# Fitting a helical minibinder to a response regulator domain

A binder that covers nonpolar side chains must also accommodate the charges and hydrogen-bonding groups around them. This site, on a response regulatory domain-containing protein from the PVC group, posed that problem across its helices and an adjoining loop.

Target sequence: MARILLVDDEETVLRSMGILLKGEGHTIVAIQKSDEAARLVQSESFDLLITDLRMAPVDGMQLMRLAHESHPAMPMIVISAYAADAIAEQSFATGCVAYIKKPFRIQQVIDAVRKALASSG

Starting minibinder, 93 residues: SYKKKYKKLIKKFIKKMEKLIKKYKKLLSKKKLELLEEVKEFNIDNAYEQLDEIEKSGEDEDDESLKEFEKFLESDIKNFERAIKYLANDDDD

Computed backbone of the complex, before any changes:
């Protein structure tokens, strides 16, 4: 069981993935607004960040940098529609532990969460 | 064709999710049922997007790939049922 910050500007994705992850026994703090997510990662503690990259006003790369500065040991997972290898490489360089391309299966996300949490424990 | 086989697996997947919602319907508020329909549509959209990628790639399709796709859909069914049970036990409404 983990406290997960889930960030995505698509409300439907946020609700559906949030419910599916709660079904796996996690506590989900689901945030649609990226500037609110940026505030939360700097003021609260989470066991894991899951974020999309294409968001405004704070994009996912910026959010990861803020999260890493505030919580250097917190794992971060990116879920993104971007297919370019360079964006995946940049995401890993910023500190994410998994980069999941859309379209994805929910089991892929569930497995990545389990692996990320096991590594930080 | 393999395309038809993949689509048949997706239709079976949809029917299984509908059966699960029906099985638990009396334990769920109208609001929670609406949320589950949204999660079902999310899962369906993901499955068709994966089929779209297979069709666009034109890559080799074989019985092993088809079995793996079915295995992933079965995992998604298990995850979907756990989400239903979570909502059935959630006191928020």
């Amino acid at each position: 069981m983990a406290r997960i910050l889930l960030v995505d500007d698509e409300e439907t994705v946020l609700r559906s993935m949030g419910i599916l992850l709660k079904g796996e026994g996690h506590t989900i703090v689901a945030i649609q607004k990226s500037d609110e997510a940026a505030r939360l990662v700097q003021s609260e503690s989470f066991d894991l960040l899951i974020t999309d990259l294409r968001m405004a006003p704070v994009d996912g790369m910026q959010l990861m940098r803020l999260a890493h500065e505030s919580h250097p040991a917190m794992p971060m997972i990116v879920i993104s529609a971007y297919a370019a290898d360079a964006i995946a490489e940049q995401s890993f360089a910023t500190g994410c532990v998994a980069y999941i391309k859309k379209p994805f299966r929910i089991q892929q996300v569930i497995d990545a969460v389990r692996k990320a949490l096991a590594s930080s424990g | 064709s393999y395309k038809k086989k993949y689509k048949k697996l997706i239709k079976k997947f949809i029917k299984k999710m509908e059966k699960l919602i029906k099985k638990y319907k009396k334990l769920l508020s109208k609001k929670k049922l609406e949320l589950l329909e949204e999660v079902k549509e999310f899962n369906i959209d993901n499955a068709y997007e994966q089929l779209d990628e297979i069709e666009k790639s034109g890559e080799d399709e074989d019985d092993e790939s088809l079995k793996e796709f079915e295995k992933f859909l079965e995992s998604d069914i298990k995850n979907f049922e756990r989400a239903i049970k979570y909502l059935a036990n959630d006191d928020d409404d």

All structures and effects on binding described here were computed, not measured. Each round made substitutions in the best design so far, called the parent. Residues belong to the binder unless identified as the target's.

## Helix 2 and the target's helical face

Round 1 combined E38R+F42Y+N43V, and computed binding went down sharply. E38 had formed a salt bridge with target R15, whereas arginine put like charges together. F42 had rested against target V13, S16, L20 and F104, but tyrosine kept only the first two. Either change could have outweighed the new contact between V43 and target I106.

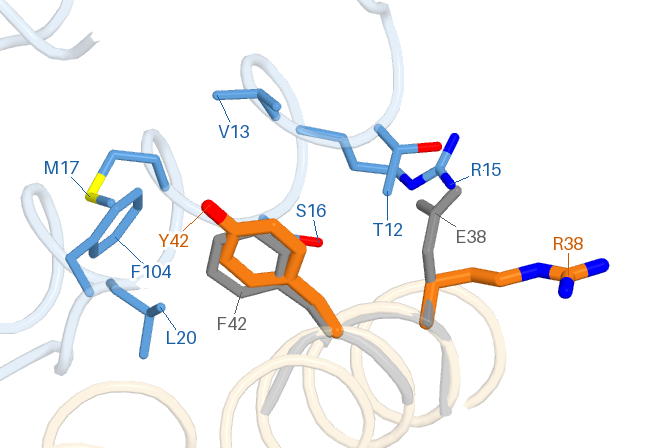
F42Y and E38R are shown near target R15, S16, L20 and F104, with old side chains gray, new ones orange and target residues blue. Dashes in these pictures mark polar contacts in a single prediction; the discussion ignores those that don't recur across predictions.

With E38P+E49H+F80M in round 2, computed binding fell far below the parent's. The binder could not be placed reliably, so its new contacts were unknown. Proline removed the salt-bridging acid and may have distorted helix 2, although its effect was not isolated.

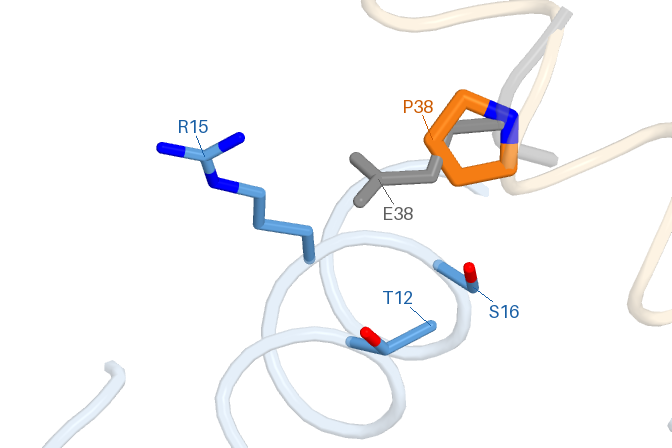
E38P is shown beside target T12, R15 and S16.

Round 3 tested F42S alone, and computed binding dropped steeply. No dependable model of the complex emerged. Small, polar serine presumably could not cover the largely nonpolar patch that had lain beneath the phenyl ring.

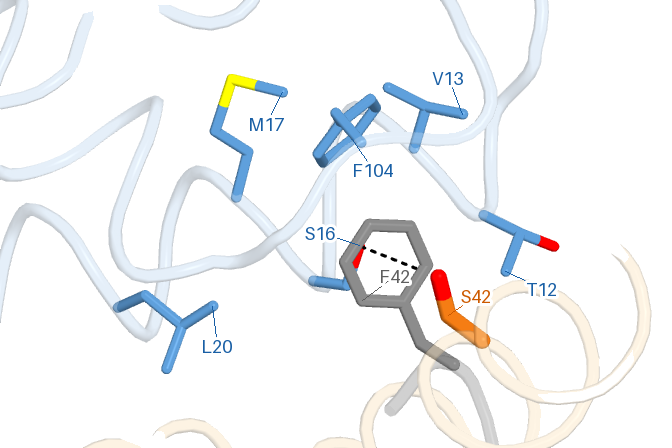
F42S is shown with target V13, S16, L20 and F104.

## The target loop and the neighboring helix

F72G, in round 4, left computed binding about level, and the parent was retained. Removing this helix 3 ring nearly abolished the residue's contact with target R105, suggesting that the contact had contributed little.

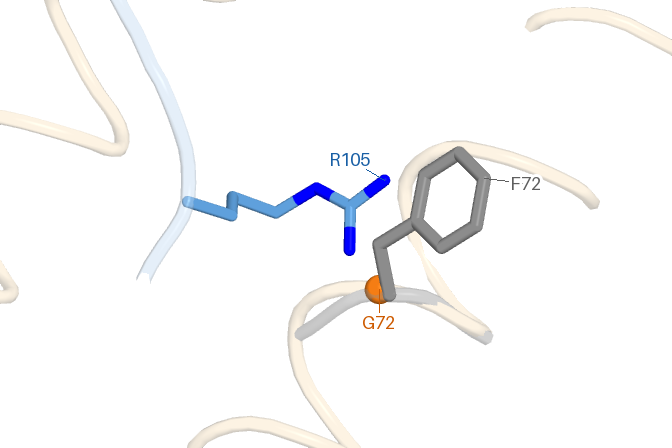
F72G is shown next to target R105.

Round 5 introduced N46Q+Q50I, and computed binding went up. N46 had scarcely reached target F104, but the longer glutamine hydrogen-bonded to its backbone. Q50 had previously bonded to that backbone, and its replacement, isoleucine, lay against target P103, F104 and R105. The pair apparently divided polar and nonpolar tasks more effectively, and both substitutions were carried forward.

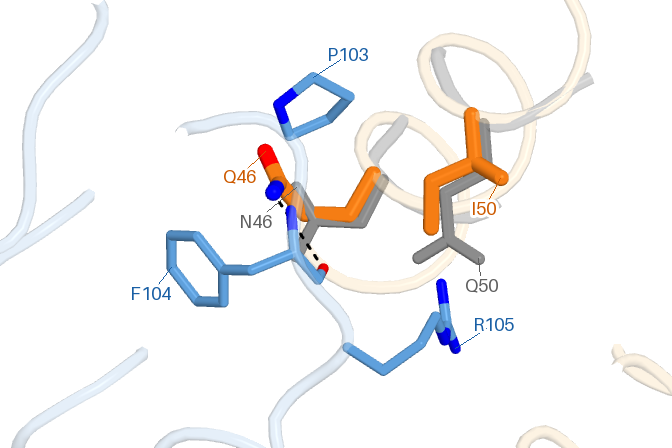
Q50I and N46Q are shown along target P103, F104 and R105.

After F42N in round 6, computed binding went down heavily. The parent's ring had touched target V13, S16, M17, L20 and F104, while the variant had no trustworthy placement. As with serine, a smaller polar group seemed a poor match for that surface.

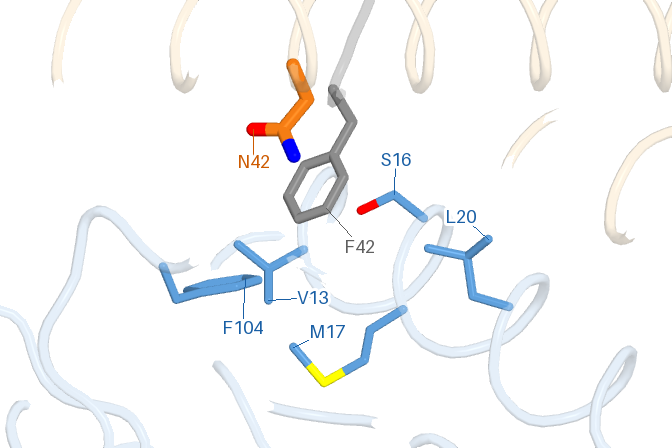
F42N is shown among target V13, S16, M17, L20 and F104.

Round 7 made E38Y, and computed binding fell sharply. Tyrosine lay against target R15, but the salt bridge and the contact with target T12 disappeared. This single substitution suggested that touching the arginine could not replace pairing with its charge.

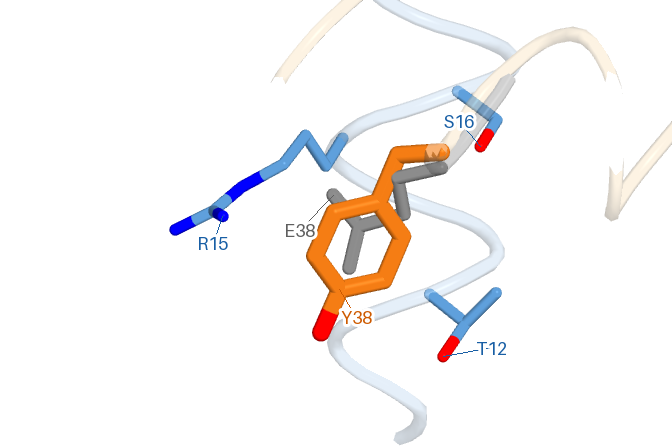
E38Y is shown with target T12, R15 and S16.

In round 8, L73N raised computed binding and entered the parent. Leucine had only grazed target R105, whereas asparagine hydrogen-bonded to it. An amide oxygen can accept a hydrogen bond from arginine, which plausibly explained the gain.

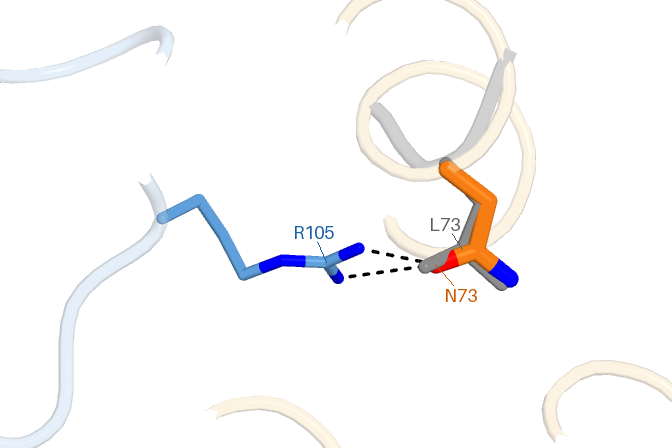
L73N is shown beside target R105.

Round 9 paired F42T+R82H, and computed binding went down. Threonine hydrogen-bonded to target S16 but gave up the ring's nonpolar contacts, and Q46 lost its backbone bond. Histidine replaced the R82 salt bridge to target E24 with a hydrogen bond. The cost could not be apportioned between the two sites.

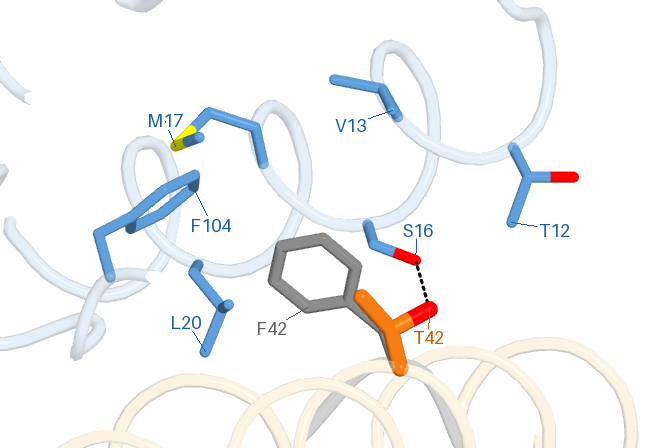
F42T is shown near target V13, S16, L20 and F104.

For E49G+F72G in round 10, computed binding was essentially unchanged, so the parent stayed. Contacts from position 49 to target P103, and from position 72 to target R105, Q107 and Q108, largely vanished. New ones elsewhere, including a bond from the F69 backbone to target R105, may have compensated.

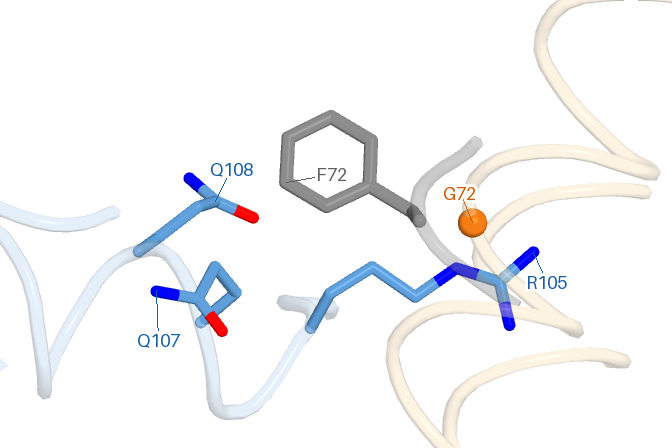
F72G is shown with target R105, Q107 and Q108.

Round 11 tried I50M+E53A; computed binding held steady, and neither was kept. Methionine preserved isoleucine's contacts with target P103 and R105 and added target F104, while alanine still reached the proline. The loop thus appeared to accept a different nonpolar shape at position 50 and to need no acid at position 53.

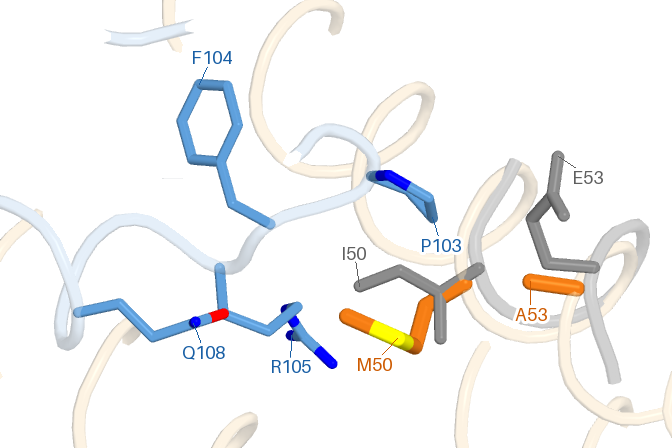
I50M and E53A are shown against target P103, F104 and R105.

## The center and rim of the interface

Round 12 brought N79A+F80Y+D91P, and computed binding went up, making this design the parent. Alanine gave up the N79 hydrogen bond to target Q107 and only brushed the surface. Tyrosine, like the phenylalanine before it, hardly met target L20, and loop position 91 had no persistent target contact in either form. The contacts did not explain the gain.

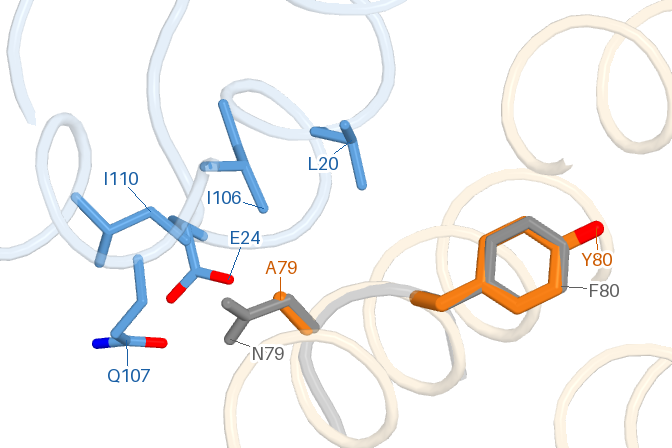
N79A and F80Y are shown near target L20, E24, Q107 and I110.

With V39K+F42D in round 13, computed binding went down steeply. Both new side chains hydrogen-bonded to target S16, but both lost contact with target L20, and aspartate abandoned the rest of the ring's nonpolar patch. Stripping water from charged groups here probably cost more than the new bonds returned.

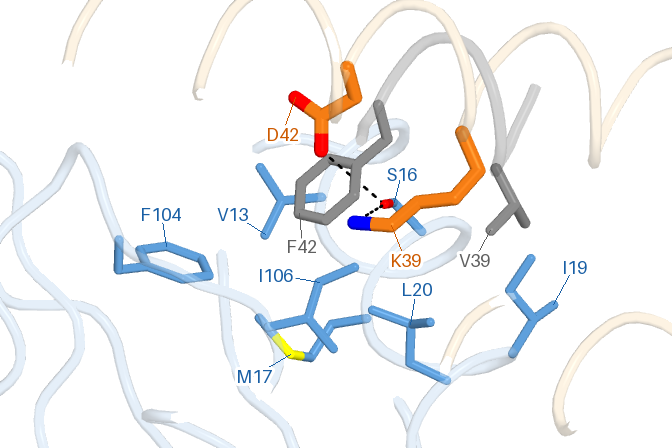
V39K and F42D are shown with target S16, I19, L20 and F104.

Round 14 combined F72D+Y86D+L87K, which left computed binding much the same and was not adopted. D86 added a salt bridge to target K22, and lysine maintained leucine's contact with target I19, presumably through its hydrocarbon stem. D72 kept target R105 but lost target Q107 and Q108. These effects may have been small or may have cancelled.

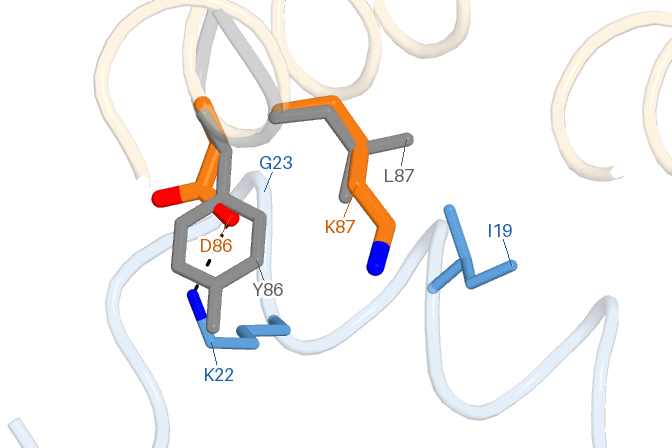
Y86D and L87K are shown beside target I19, K22 and G23.

After L35Y+Q46E+E53N in round 15, computed binding hardly moved, and the parent stood. Tyrosine still met target R15 and I19, glutamate retained the bond to the target F104 backbone, and asparagine still touched target P103. Preserving these interactions probably accounted for the tolerance.

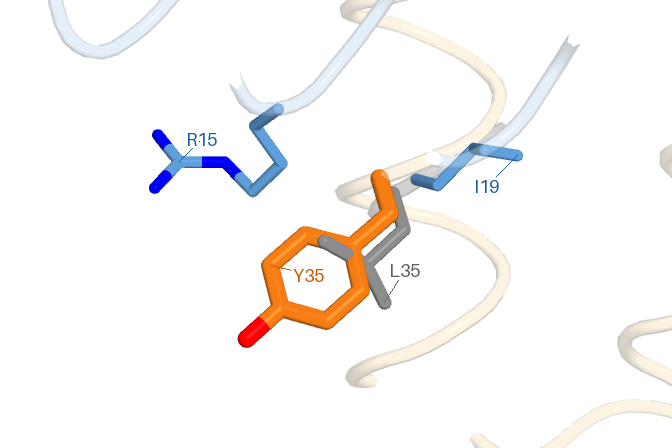
L35Y is shown against target R15 and I19.

S75T, in round 16, made no appreciable difference to computed binding and was set aside. Both side chains rested on target Q107, and threonine's extra methyl group found no new partner.

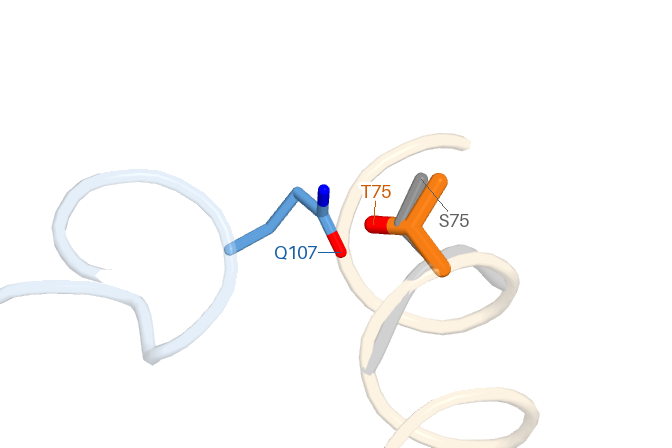
S75T is shown next to target Q107.

Round 17 tested A83Y, and computed binding dropped far below the parent's. Alanine had fitted against target I19 and L20, but tyrosine retained only the former. F42 also lost target M17 and L20, and E38 lost target T12. The bulky ring likely wedged the surfaces apart, so that a change in helix 3 disturbed the contacts of helix 2.

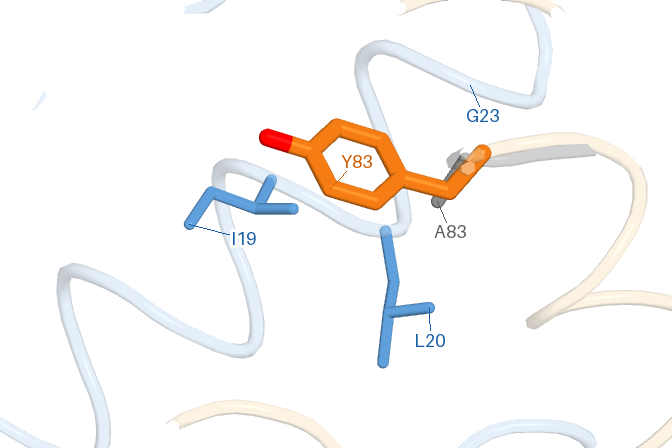
A83Y is shown with target I19, L20 and G23.

## Side chains around target P103

In round 18, I50T+E53F+N73W sent computed binding down. Threonine lost isoleucine's contact with target R105 and only skimmed target P103. Neither aromatic residue engaged the target consistently, and the N73 hydrogen bond was gone. A looser fit along the loop was the likely cause, though no single substitution could be blamed.

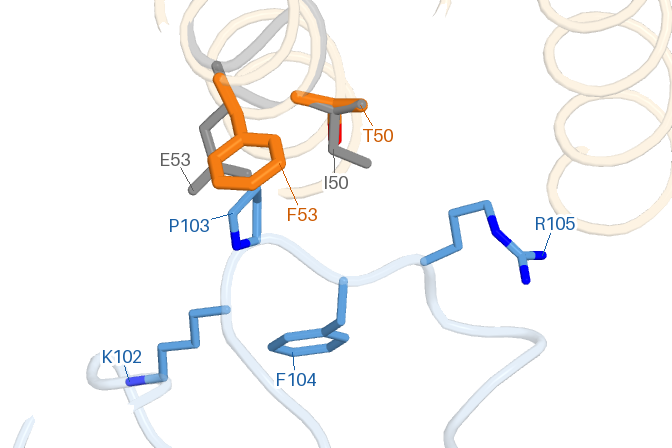
I50T and E53F are shown along target K102, P103, F104 and R105.

Round 19 made Q46M, and computed binding stayed about the same, leaving the parent in place. Methionine exchanged the backbone hydrogen bond for contact with target P103 and F104. Nonpolar packing apparently could stand in for that bond.

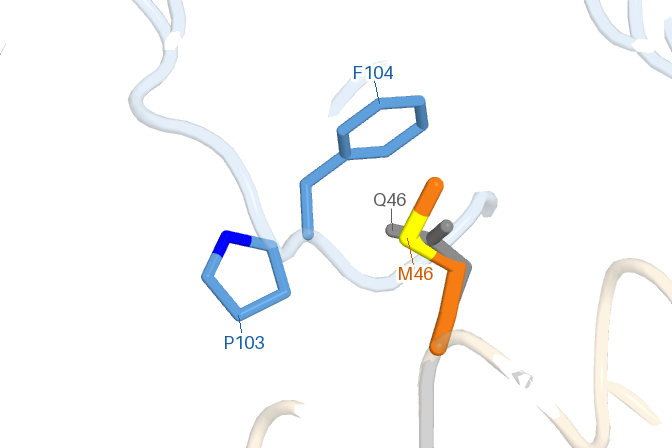
Q46M is shown beside target P103 and F104.

## The whole interface

The best design was the parent established in round 12, carrying N46Q+Q50I+L73N+N79A+F80Y+D91P. Its computed binding was far above that of the starting design, and its interface was predicted with confidence.

Final sequence: SYKKKYKKLIKKFIKKMEKLIKKYKKLLSKKKLELLEEVKEFNIDQAYEILDEIEKSGEDEDDESLKEFEKFNESDIKAYERAIKYLANDPDD

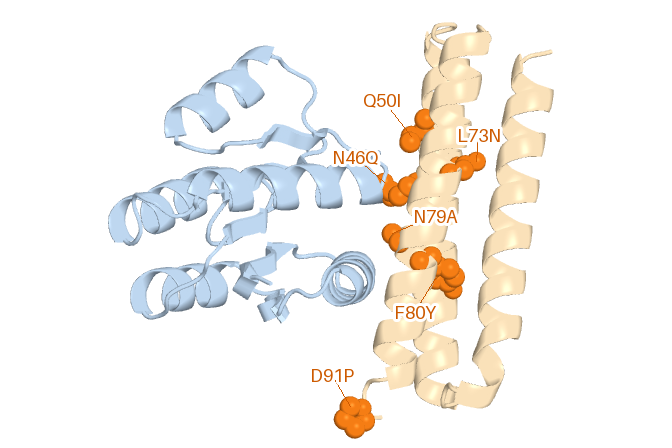
The final complex is shown with the target pale blue, the binder pale orange and side chains that differ from the start as orange spheres.

Against the target's helical face, the predictions favored a closely fitted nonpolar center: phenylalanine at position 42, small alanine at 83 and probably a nonpolar residue such as valine at 39. Salt bridges flanked this center, from E38 to target R15 and from R82 to target E24, with stronger evidence for the first.

Along the target loop, they favored isoleucine or methionine at 50, a side chain at 46 long enough to reach target F104, and a hydrogen-bonding partner for target R105 at 73. A79, Y80 and P91 were supported only as a group, while positions 35, 49, 53, 72, 75, 86 and 87 each tolerated some change. The changes to avoid, by these predictions, were polar or charged replacements for F42, loss of the acid at 38, and bulk at 83.